The target is a TNase-like domain-containing protein from Bacteroidota.

Target sequence: MLAVWKWNNQQDSVNLKNETFTAKVIRIIDGDTMEVLYKNTPVKVRLAHIDCPEKRGSQPFGSNSKKALSDLCFGQDVVVYGEKYDRYHRLIATVRNNKKQIVNQEMIRQGMAWHFKKYSTDPIYASLELQARKNKIGLWKDPNPIPPWQWRKPKFRNALIR

Starting nanobody, numbered sequentially along its chain: QVQLQESGGGLVQPGGSLRLSCAASGFTVDDYTMGWFRQAPGKEREFVAASIWFVRKTNYADSVKGRFTISTDNAKNTVYLQMNSLNSGDTAVYYCAALKLTSIRRFTPGNIDYWGQGTQVTVSS

The predicted pose of the binder on its target:
């Protein structure tokens, strides 16, 4: 009953799976995570297709990626397409800013994020990453950059600390 | 002023193909869910296909999956419906439809912001 009512009436529900909506970006958490305000409800958004250097744990370019995301969308009313929620209850989404740039793609193009190939086979994101690598843009200035999913592994972090 | 102008309808033999076009003016197709509905005589208007180009998401009615393809050309502000393997059940007036992306409303006839005037597709048997 409730799910059908919510689906049919499209009321102020916090379930935004498979929905397109406008919301104000009220906080940048890191390069691939933000909080938006939708009808007075905060929604945590994780950018689909990309993985950014970790700000926490001091991965190189983590703060640069956060700043780049902030410059692209902080304080704006953005268009969000929510695909699904992850296990941390973040909305996995594609975000378009007020200049009609696809924020997820701009992060790749600027060399501030990796195409997250474990969860994305999108050829546009693959092509954008290849171009950023070729032109040594952003994080690709490092000849041996460490991907965030490797940086998060305890074995790798222990080797670096030493 | 908003206008949706359909073209490309006509008479076609079973198994044939047609490509419908919908040129939009007065708004940018980027800001809308764009799609197609159809209405056969004596029937209610039914969903055919829809598209949100910036995430490249498409949806189709079961009756047209694998035969019809919706696409957009944002430079021309135009939406297309490629219709292949046409049969008599596809005979209808086809309507272009737009629903603003900023709305959490389903892509249904009662929620559509703008309609085209329709183009007739007739599949002769």
């Amino acid at each position: 009953m409730l799910a059908v009512w919510k689906w049919n009436n499209q009321q102020d529900s916090v379930n935004l799976k498979n929905e397109t909506f406008t919301a104000k970006v009220i906080r940048i958490i890191d390069g691939d995570t933000m909080e938006v305000l939708y009808k007075n409800t905060p929604v945590k958004v994780r950018l689909a297709h990309i993985d950014c250097p970790e700000k926490r744990g001091s991965q190189p370019f983590g703060s640069n990626s956060k700043k780049a995301l902030s410059d692209l969308c902080f304080g704006q009313d953005v268009v969000v397409y929510g695909e699904k929620y992850d296990r941390y209850h973040r909305l996995i989404a594609t975000v378009r800013n007020n200049k009609k740039q696809i924020v997820n793609q701009e992060m790749i193009r600027q060399g501030m994020a990796w195409h997250f190939k474990k969860y994305s086979t999108d050829p546009i994101y693959a092509s954008l990453e290849l171009q950023a690598r070729k032109n040594k843009i952003g994080l690709w200035k490092d000849p041996n950059p460490i991907p965030p999913w490797q940086w998060r592994k305890p074995k790798f972090r222990n080797a670096l600390i030493r | 002023q908003v206008q949706l102008q359909e073209s490309g309808g006509g008479l076609v033999q079973p198994g044939g193909s047609l490509r419908l076009s919908c040129a939009a003016s007065g708004f940018t197709v980027d800001d809308y869910t764009m799609g197609w509905f159809r209405q056969a005589p004596g029937k209610e208007r039914e969903f055919v296909a829809a598209s949100i180009w910036f995430v490249r998401k498409t949806n189709y009615a079961d009756s047209v999956k694998g035969r019809f393809t919706i696409s957009t050309d944002n430079a021309k502000n135009t939406v297309y419906l490629q219709m292949n393997s046409l049969n008599s059940g596809d005979t209808a007036v086809y309507y272009c439809a737009a629903l603003k992306l900023t709305s959490i409303r389903r892509f249904t006839p009662g929620n559509i912001d703008y309609w085209g005037q329709g183009t007739q597709v007739t599949v002769s048997s």

Every structure here is computed, and the effect of each substitution is inferred from those predictions rather than measured.

Does T to G at position 102, in the binder's CDR3, disrupt association with the target? No, association is predicted to improve. The threonine rests against target T22, whereas the glycine makes a backbone hydrogen bond to target T20. Losing the side chain may let the loop settle closer to this strand. The mutant becomes the parent.

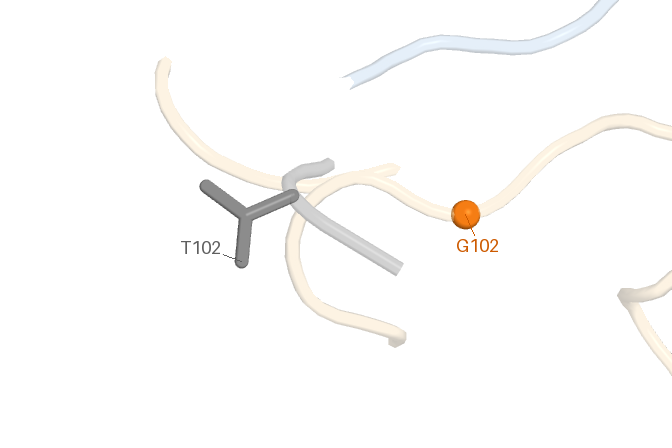
T to G at position 102, with the old binder overlaid on the new pose and no target residue near enough to draw; close-ups show old side chains gray, new ones orange and target residues blue. Only one of the repeated predictions is pictured each time, with dashes for its possible hydrogen bonds; the discussion ignores those that don't recur across predictions.

Does S to D at position 103, next along CDR3, undermine what the parent does well? No, it builds on it in the prediction. The serine touches and hydrogen-bonds to target E19, while the aspartate only grazes target T20, so these contacts do not explain the gain. D103 is carried forward.

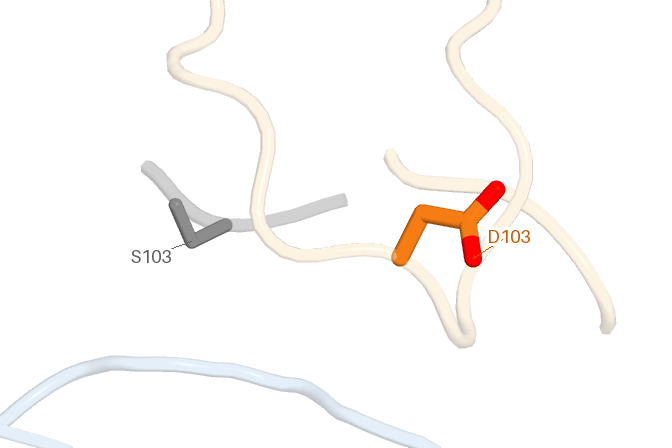
S to D at position 103, with the old binder overlaid on the new pose and no target residue near enough to draw.

Is L to G at position 101, also in CDR3, bad news for binding? Yes, predicted binding suffers badly. The leucine lies against target T20, which glycine hardly reaches, and the pose shifts. Binder F54 picks up target T20 and binder D103 picks up target N18, but binder G102 loses the backbone bond it now makes with target T22, and binder I104 leaves target E19 and Y38. In this parent, the leucine seems to help position the loop, and it stays.

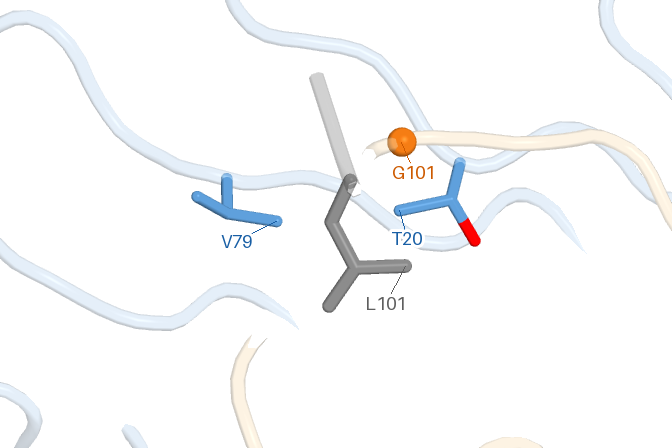
L to G at position 101, beside target T20 and V79.

Take D to Q at position 31, R to Y at 56, I to L at 104 and R to F at 106 together: is binding stronger or weaker? Far weaker by prediction, with no reliable placement of the binder. In the parent, D31 in CDR1 forms salt bridges with target R96 and K100. R56 in CDR2 pairs with target D122 and leans on I124. In CDR3, I104 touches target E19, F21 and Y38, and R106 pairs with E19. Removing so much charge pairing could be costly, but no one substitution can be blamed.

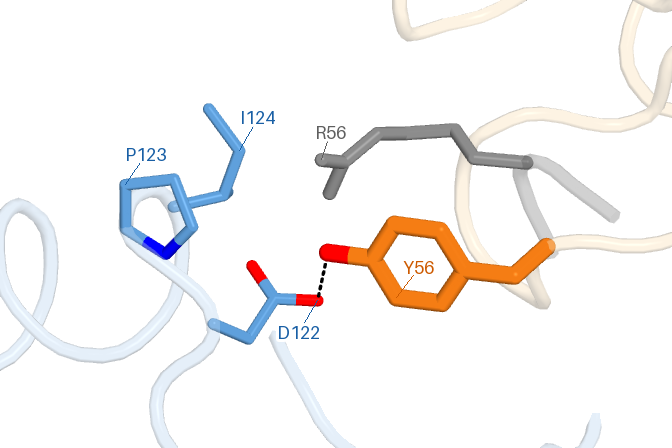
R to Y at position 56, near target D122, P123 and I124.

Would you expect D to Y at position 30, with G to W at 102, to loosen the binder's hold? Yes, the modelled hold loosens greatly, and the docking becomes uncertain. D30 in CDR1 has a backbone hydrogen bond to target R96 and a salt bridge to target K100. Tyrosine lacks the charge, and tryptophan may crowd the spot where binder G102 meets the backbone of target T22. Either could be responsible.

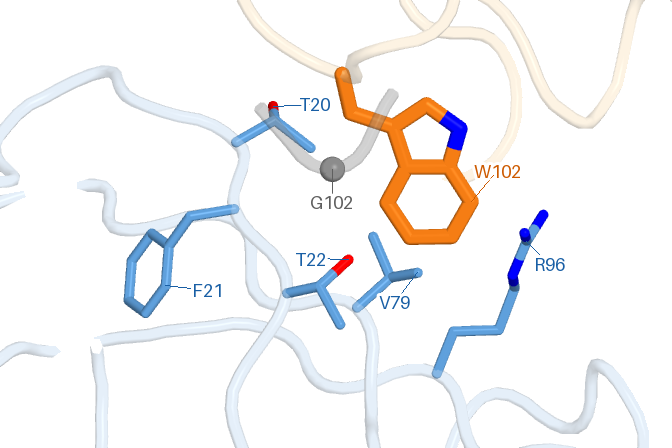
G to W at position 102, overlaid on the parent's pose near target T20, F21 and T22.

Does G to Y at position 102, with R to F at 106, disrupt association? Yes, predicted association is severely disrupted, and no dependable complex emerges. A ring replaces the glycine bonded to target T22, and another replaces the arginine paired with target E19. Crowding and lost charge are both plausible causes, so the parent keeps both residues.

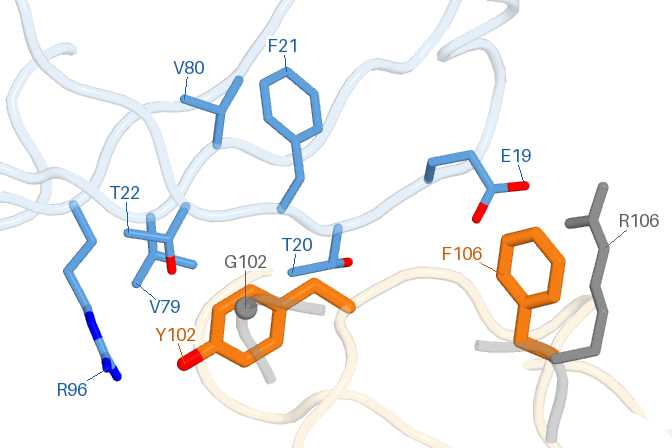
G to Y at position 102 and R to F at 106, overlaid on the parent's pose near target E19, T20, F21 and T22.

Does K to R at position 57, in CDR2, undermine the parent? No, the mutant keeps pace in the prediction. Both long, positive side chains lie against target Y81, and arginine adds a hydrogen bond to it without evident benefit. The parent keeps its lysine.

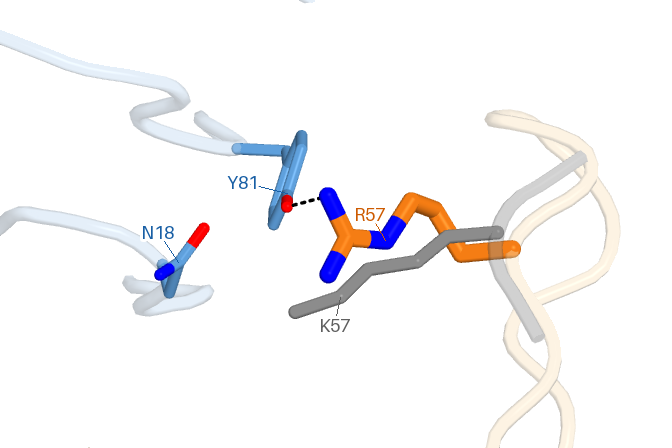
K to R at position 57, near target Y81 and N18.

Is V to Y at position 55, also in CDR2, bad news? Yes, computed binding falls sharply, and the binder cannot be placed with confidence. The valine nestles against target Y81 and T94. This lone substitution suggests that the site suits a compact hydrophobic side chain and lacks room for a tyrosine ring. V55 stays.

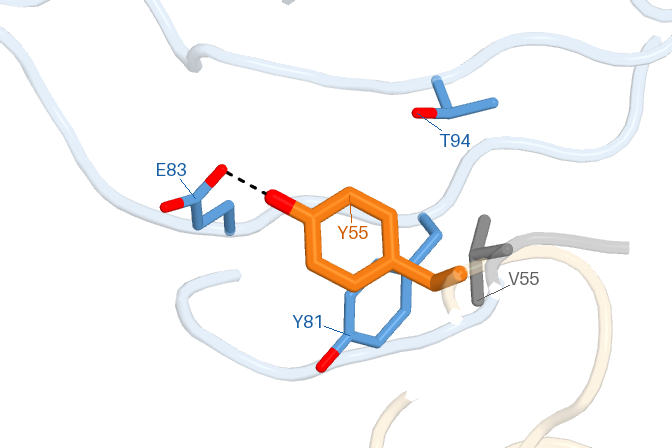
V to Y at position 55, near target Y81, E83 and T94.

With R to P at position 106, is binding stronger or weaker? Neither; it is predicted to be about equal. The salt bridge to target E19 disappears, and proline makes no lasting contact. That bridge therefore looks dispensable, which points suspicion toward position 102 in the earlier double mutant, although phenylalanine at 106 is never tested alone. The parent is unchanged.

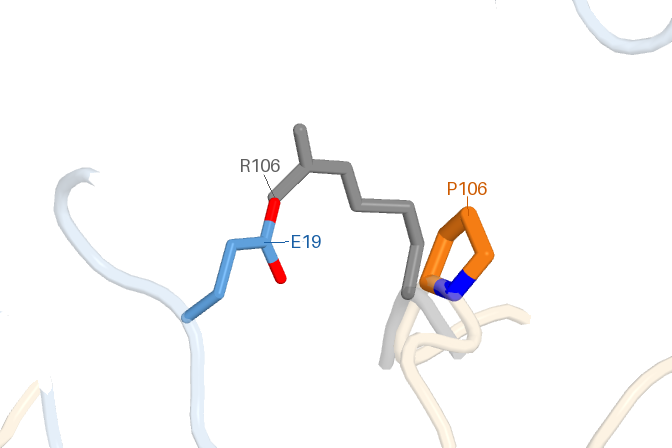
R to P at position 106, near target E19.

Would you expect D to N at position 30, R to S at 56, G to D at 102 and D to G at 103 to loosen the hold? Yes, it loosens greatly in the model, which finds no trustworthy arrangement. The charges that pair with target K100 and D122 are gone, and a side chain appears at the backbone contact with target T22. Binder D103 only brushes target T20, but it was an earlier gain. Their separate effects cannot be untangled.

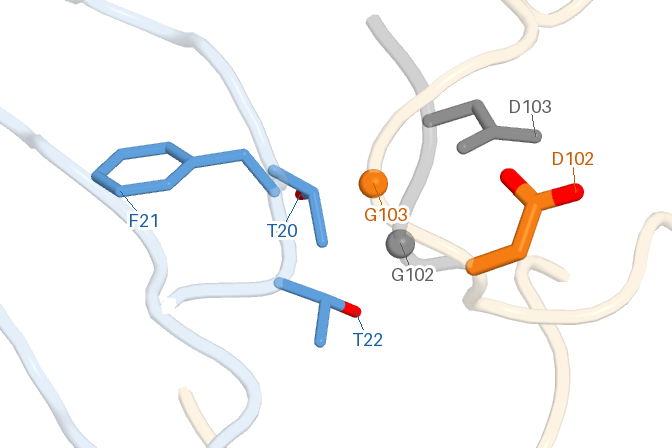
G to D at position 102 and D to G at 103, near target T20, F21 and T22.

Does F to N at position 54, with G to L at 102, disrupt association? Yes, predicted association drops steeply, leaving the binding mode unresolved. F54 in CDR2 sits among target V79, T94, R96 and I102, a patch that small, polar asparagine would probably cover poorly. Leucine also adds bulk beside target T22, so the blame may be shared.

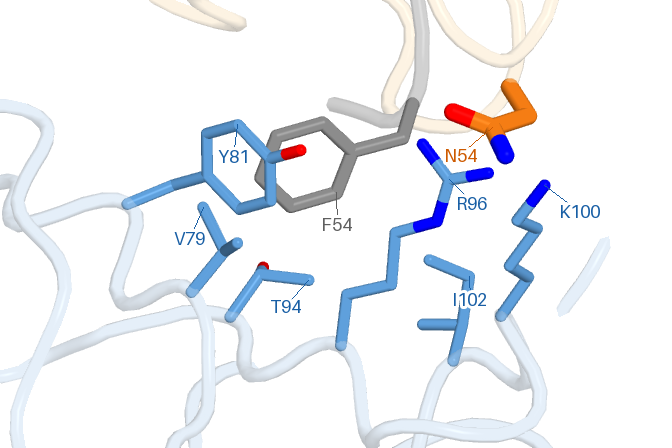
F to N at position 54, among target V79, Y81, T94, R96 and I102.

Do D to E at position 30, R to N at 56, G to Y at 102 and I to Y at 104 undermine the parent? Yes, heavily, according to a prediction that yields no convincing complex. Glutamate keeps the charge facing target K100 but lengthens its reach, and asparagine cannot form the salt bridge to target D122. The tyrosines enlarge CDR3 where it meets target E19, F21 and T22. Any of these might matter, and none is kept.

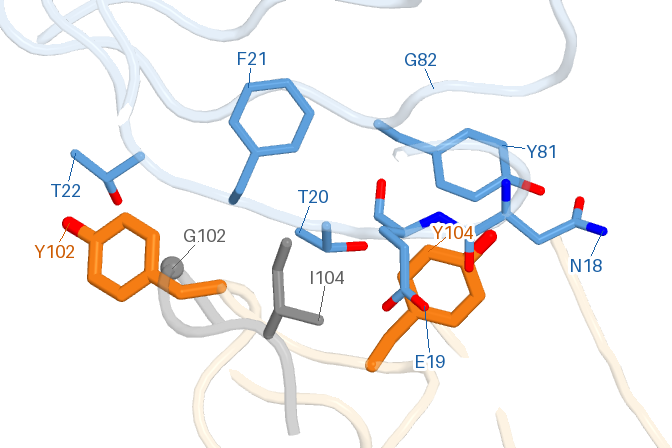
I to Y at position 104 and G to Y at 102, overlaid on the parent's pose near target E19, T20, F21 and T22.

Is T to S at position 28 in CDR1, with L to A at 99 in CDR3, bad news? No, good news: predicted binding rises. Either residue at 28 only skims target K100, and neither at 99 makes steady contact. The changes appear elsewhere: binder G102 moves its backbone bonding from target T22 to T20, binder F54 reaches target T20, and binder I104 leaves target E19 and Y38. The smaller side chains may let the loops reseat, though neither can take sole credit. This mutant becomes the parent.

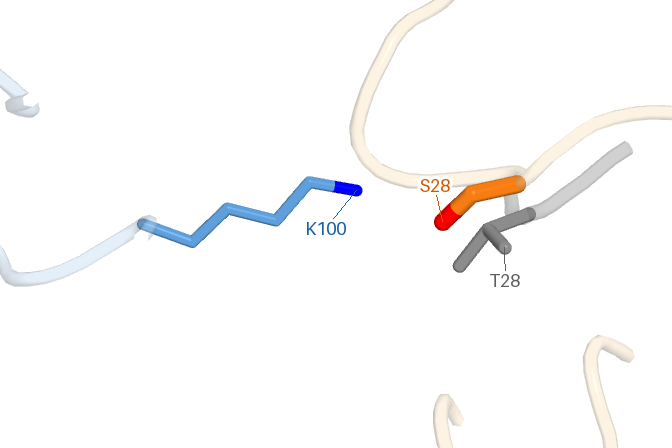
T to S at position 28, near target K100.

Combine L to F at position 101, G to T at 102, D to S at 103 and T to R at 108, all in CDR3: stronger or weaker? Much weaker, as predicted. Phenylalanine adds target V79 to the leucine's contact with T20, and serine removes a negative charge close to target E19. Position 108 makes no steady contact either way. But threonine at 102 loses the backbone bonds to target T20, and binder K57 loses a hydrogen bond it has acquired with target Y81. Reversing the earlier gains at 102 and 103 is a likely, though unproven, cause.

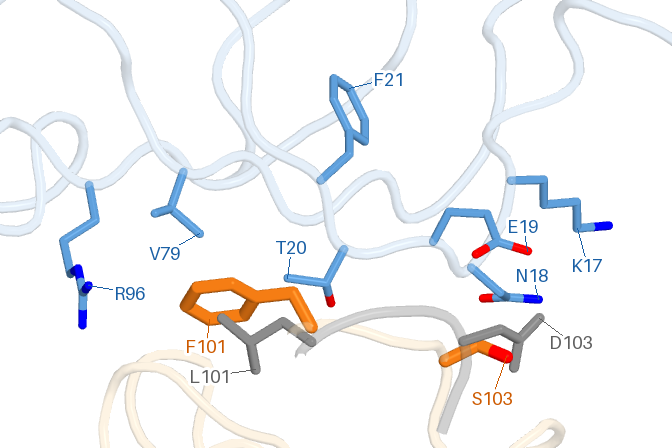
D to S at position 103 and L to F at 101, near target N18, E19, T20 and V79.

Would you expect D to A at position 31, I to L at 52, K to R at 57 and L to G at 101 to loosen the hold? No, the modelled hold tightens. A31 trades salt bridges with target R96 and K100 for close contact with V79 and R96, while binder D30 switches its salt bridge from K100 to R96. In CDR2, L52 meets target Y81, where isoleucine only grazed T20, and R57 preserves the lysine's contacts with Y81. G101 again has little contact with target T20, yet this substitution, so damaging alone, is accommodated here, perhaps because the surrounding residues differ. The whole set is carried forward, with no member singled out.

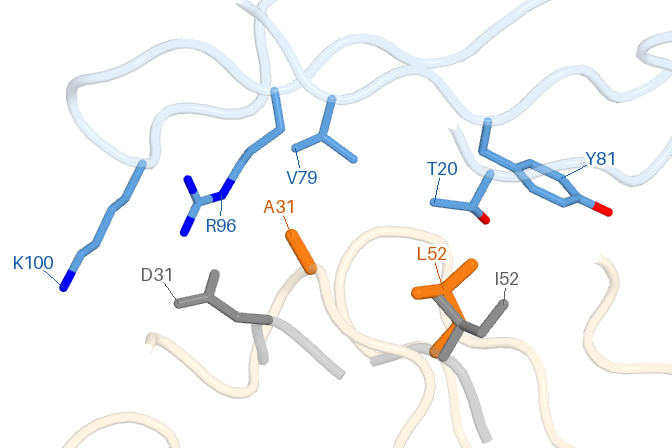
D to A at position 31 and I to L at 52, near target T20, V79, Y81, R96 and K100.

Does F to N at position 54, by itself, disrupt association? Yes, predicted association is badly disrupted, with no credible docking. The parent's ring touches target V79, Y81, T94, R96 and I102. Losing it is enough on its own, which suggests that it is a hydrophobic anchor, so F54 stays.

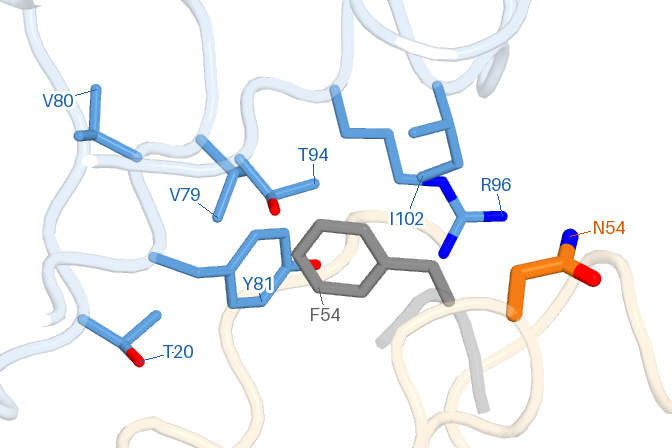
F to N at position 54, among target V79, Y81, T94, R96 and I102.

The best design overall is therefore that parent, with S28, A31, L52, R57, A99, G101, G102 and D103 replacing the starting residues. It is predicted to bind far better than the start, through a confidently modelled interface.

Final sequence: QVQLQESGGGLVQPGGSLRLSCAASGFSVDAYTMGWFRQAPGKEREFVAASLWFVRRTNYADSVKGRFTISTDNAKNTVYLQMNSLNSGDTAVYYCAAAKGGDIRRFTPGNIDYWGQGTQVTVSS

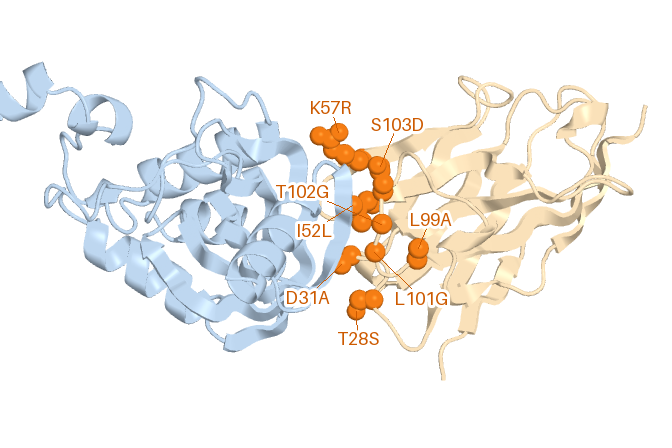
The whole final complex, with the target pale blue, the binder pale orange and side chains that differ from the start shown as orange spheres.

So what does this target want from a binder? The predictions favor hydrophobic cover from CDR2 over target V79, Y81, T94 and I102, with an aromatic F54 and a compact V55. L52 and a long positive residue at 57 also meet target Y81. Around that core, the best design pairs D30 with target R96 and R56 with target D122, hydrogen-bonds S28 to target K100, and tucks A31 against target V79, although none of these is tested alone.

In CDR3, the predictions favor glycine at 102, whose backbone bonds to the target strand at T20. They also prefer aspartate to serine at 103, despite its closeness to the negative target E19. The salt bridge from binder R106 appears optional, and glycine at 101 depends on its context. They argue against a small polar residue at 54, a bulky ring at 55 and, more tentatively, any side chain at 102.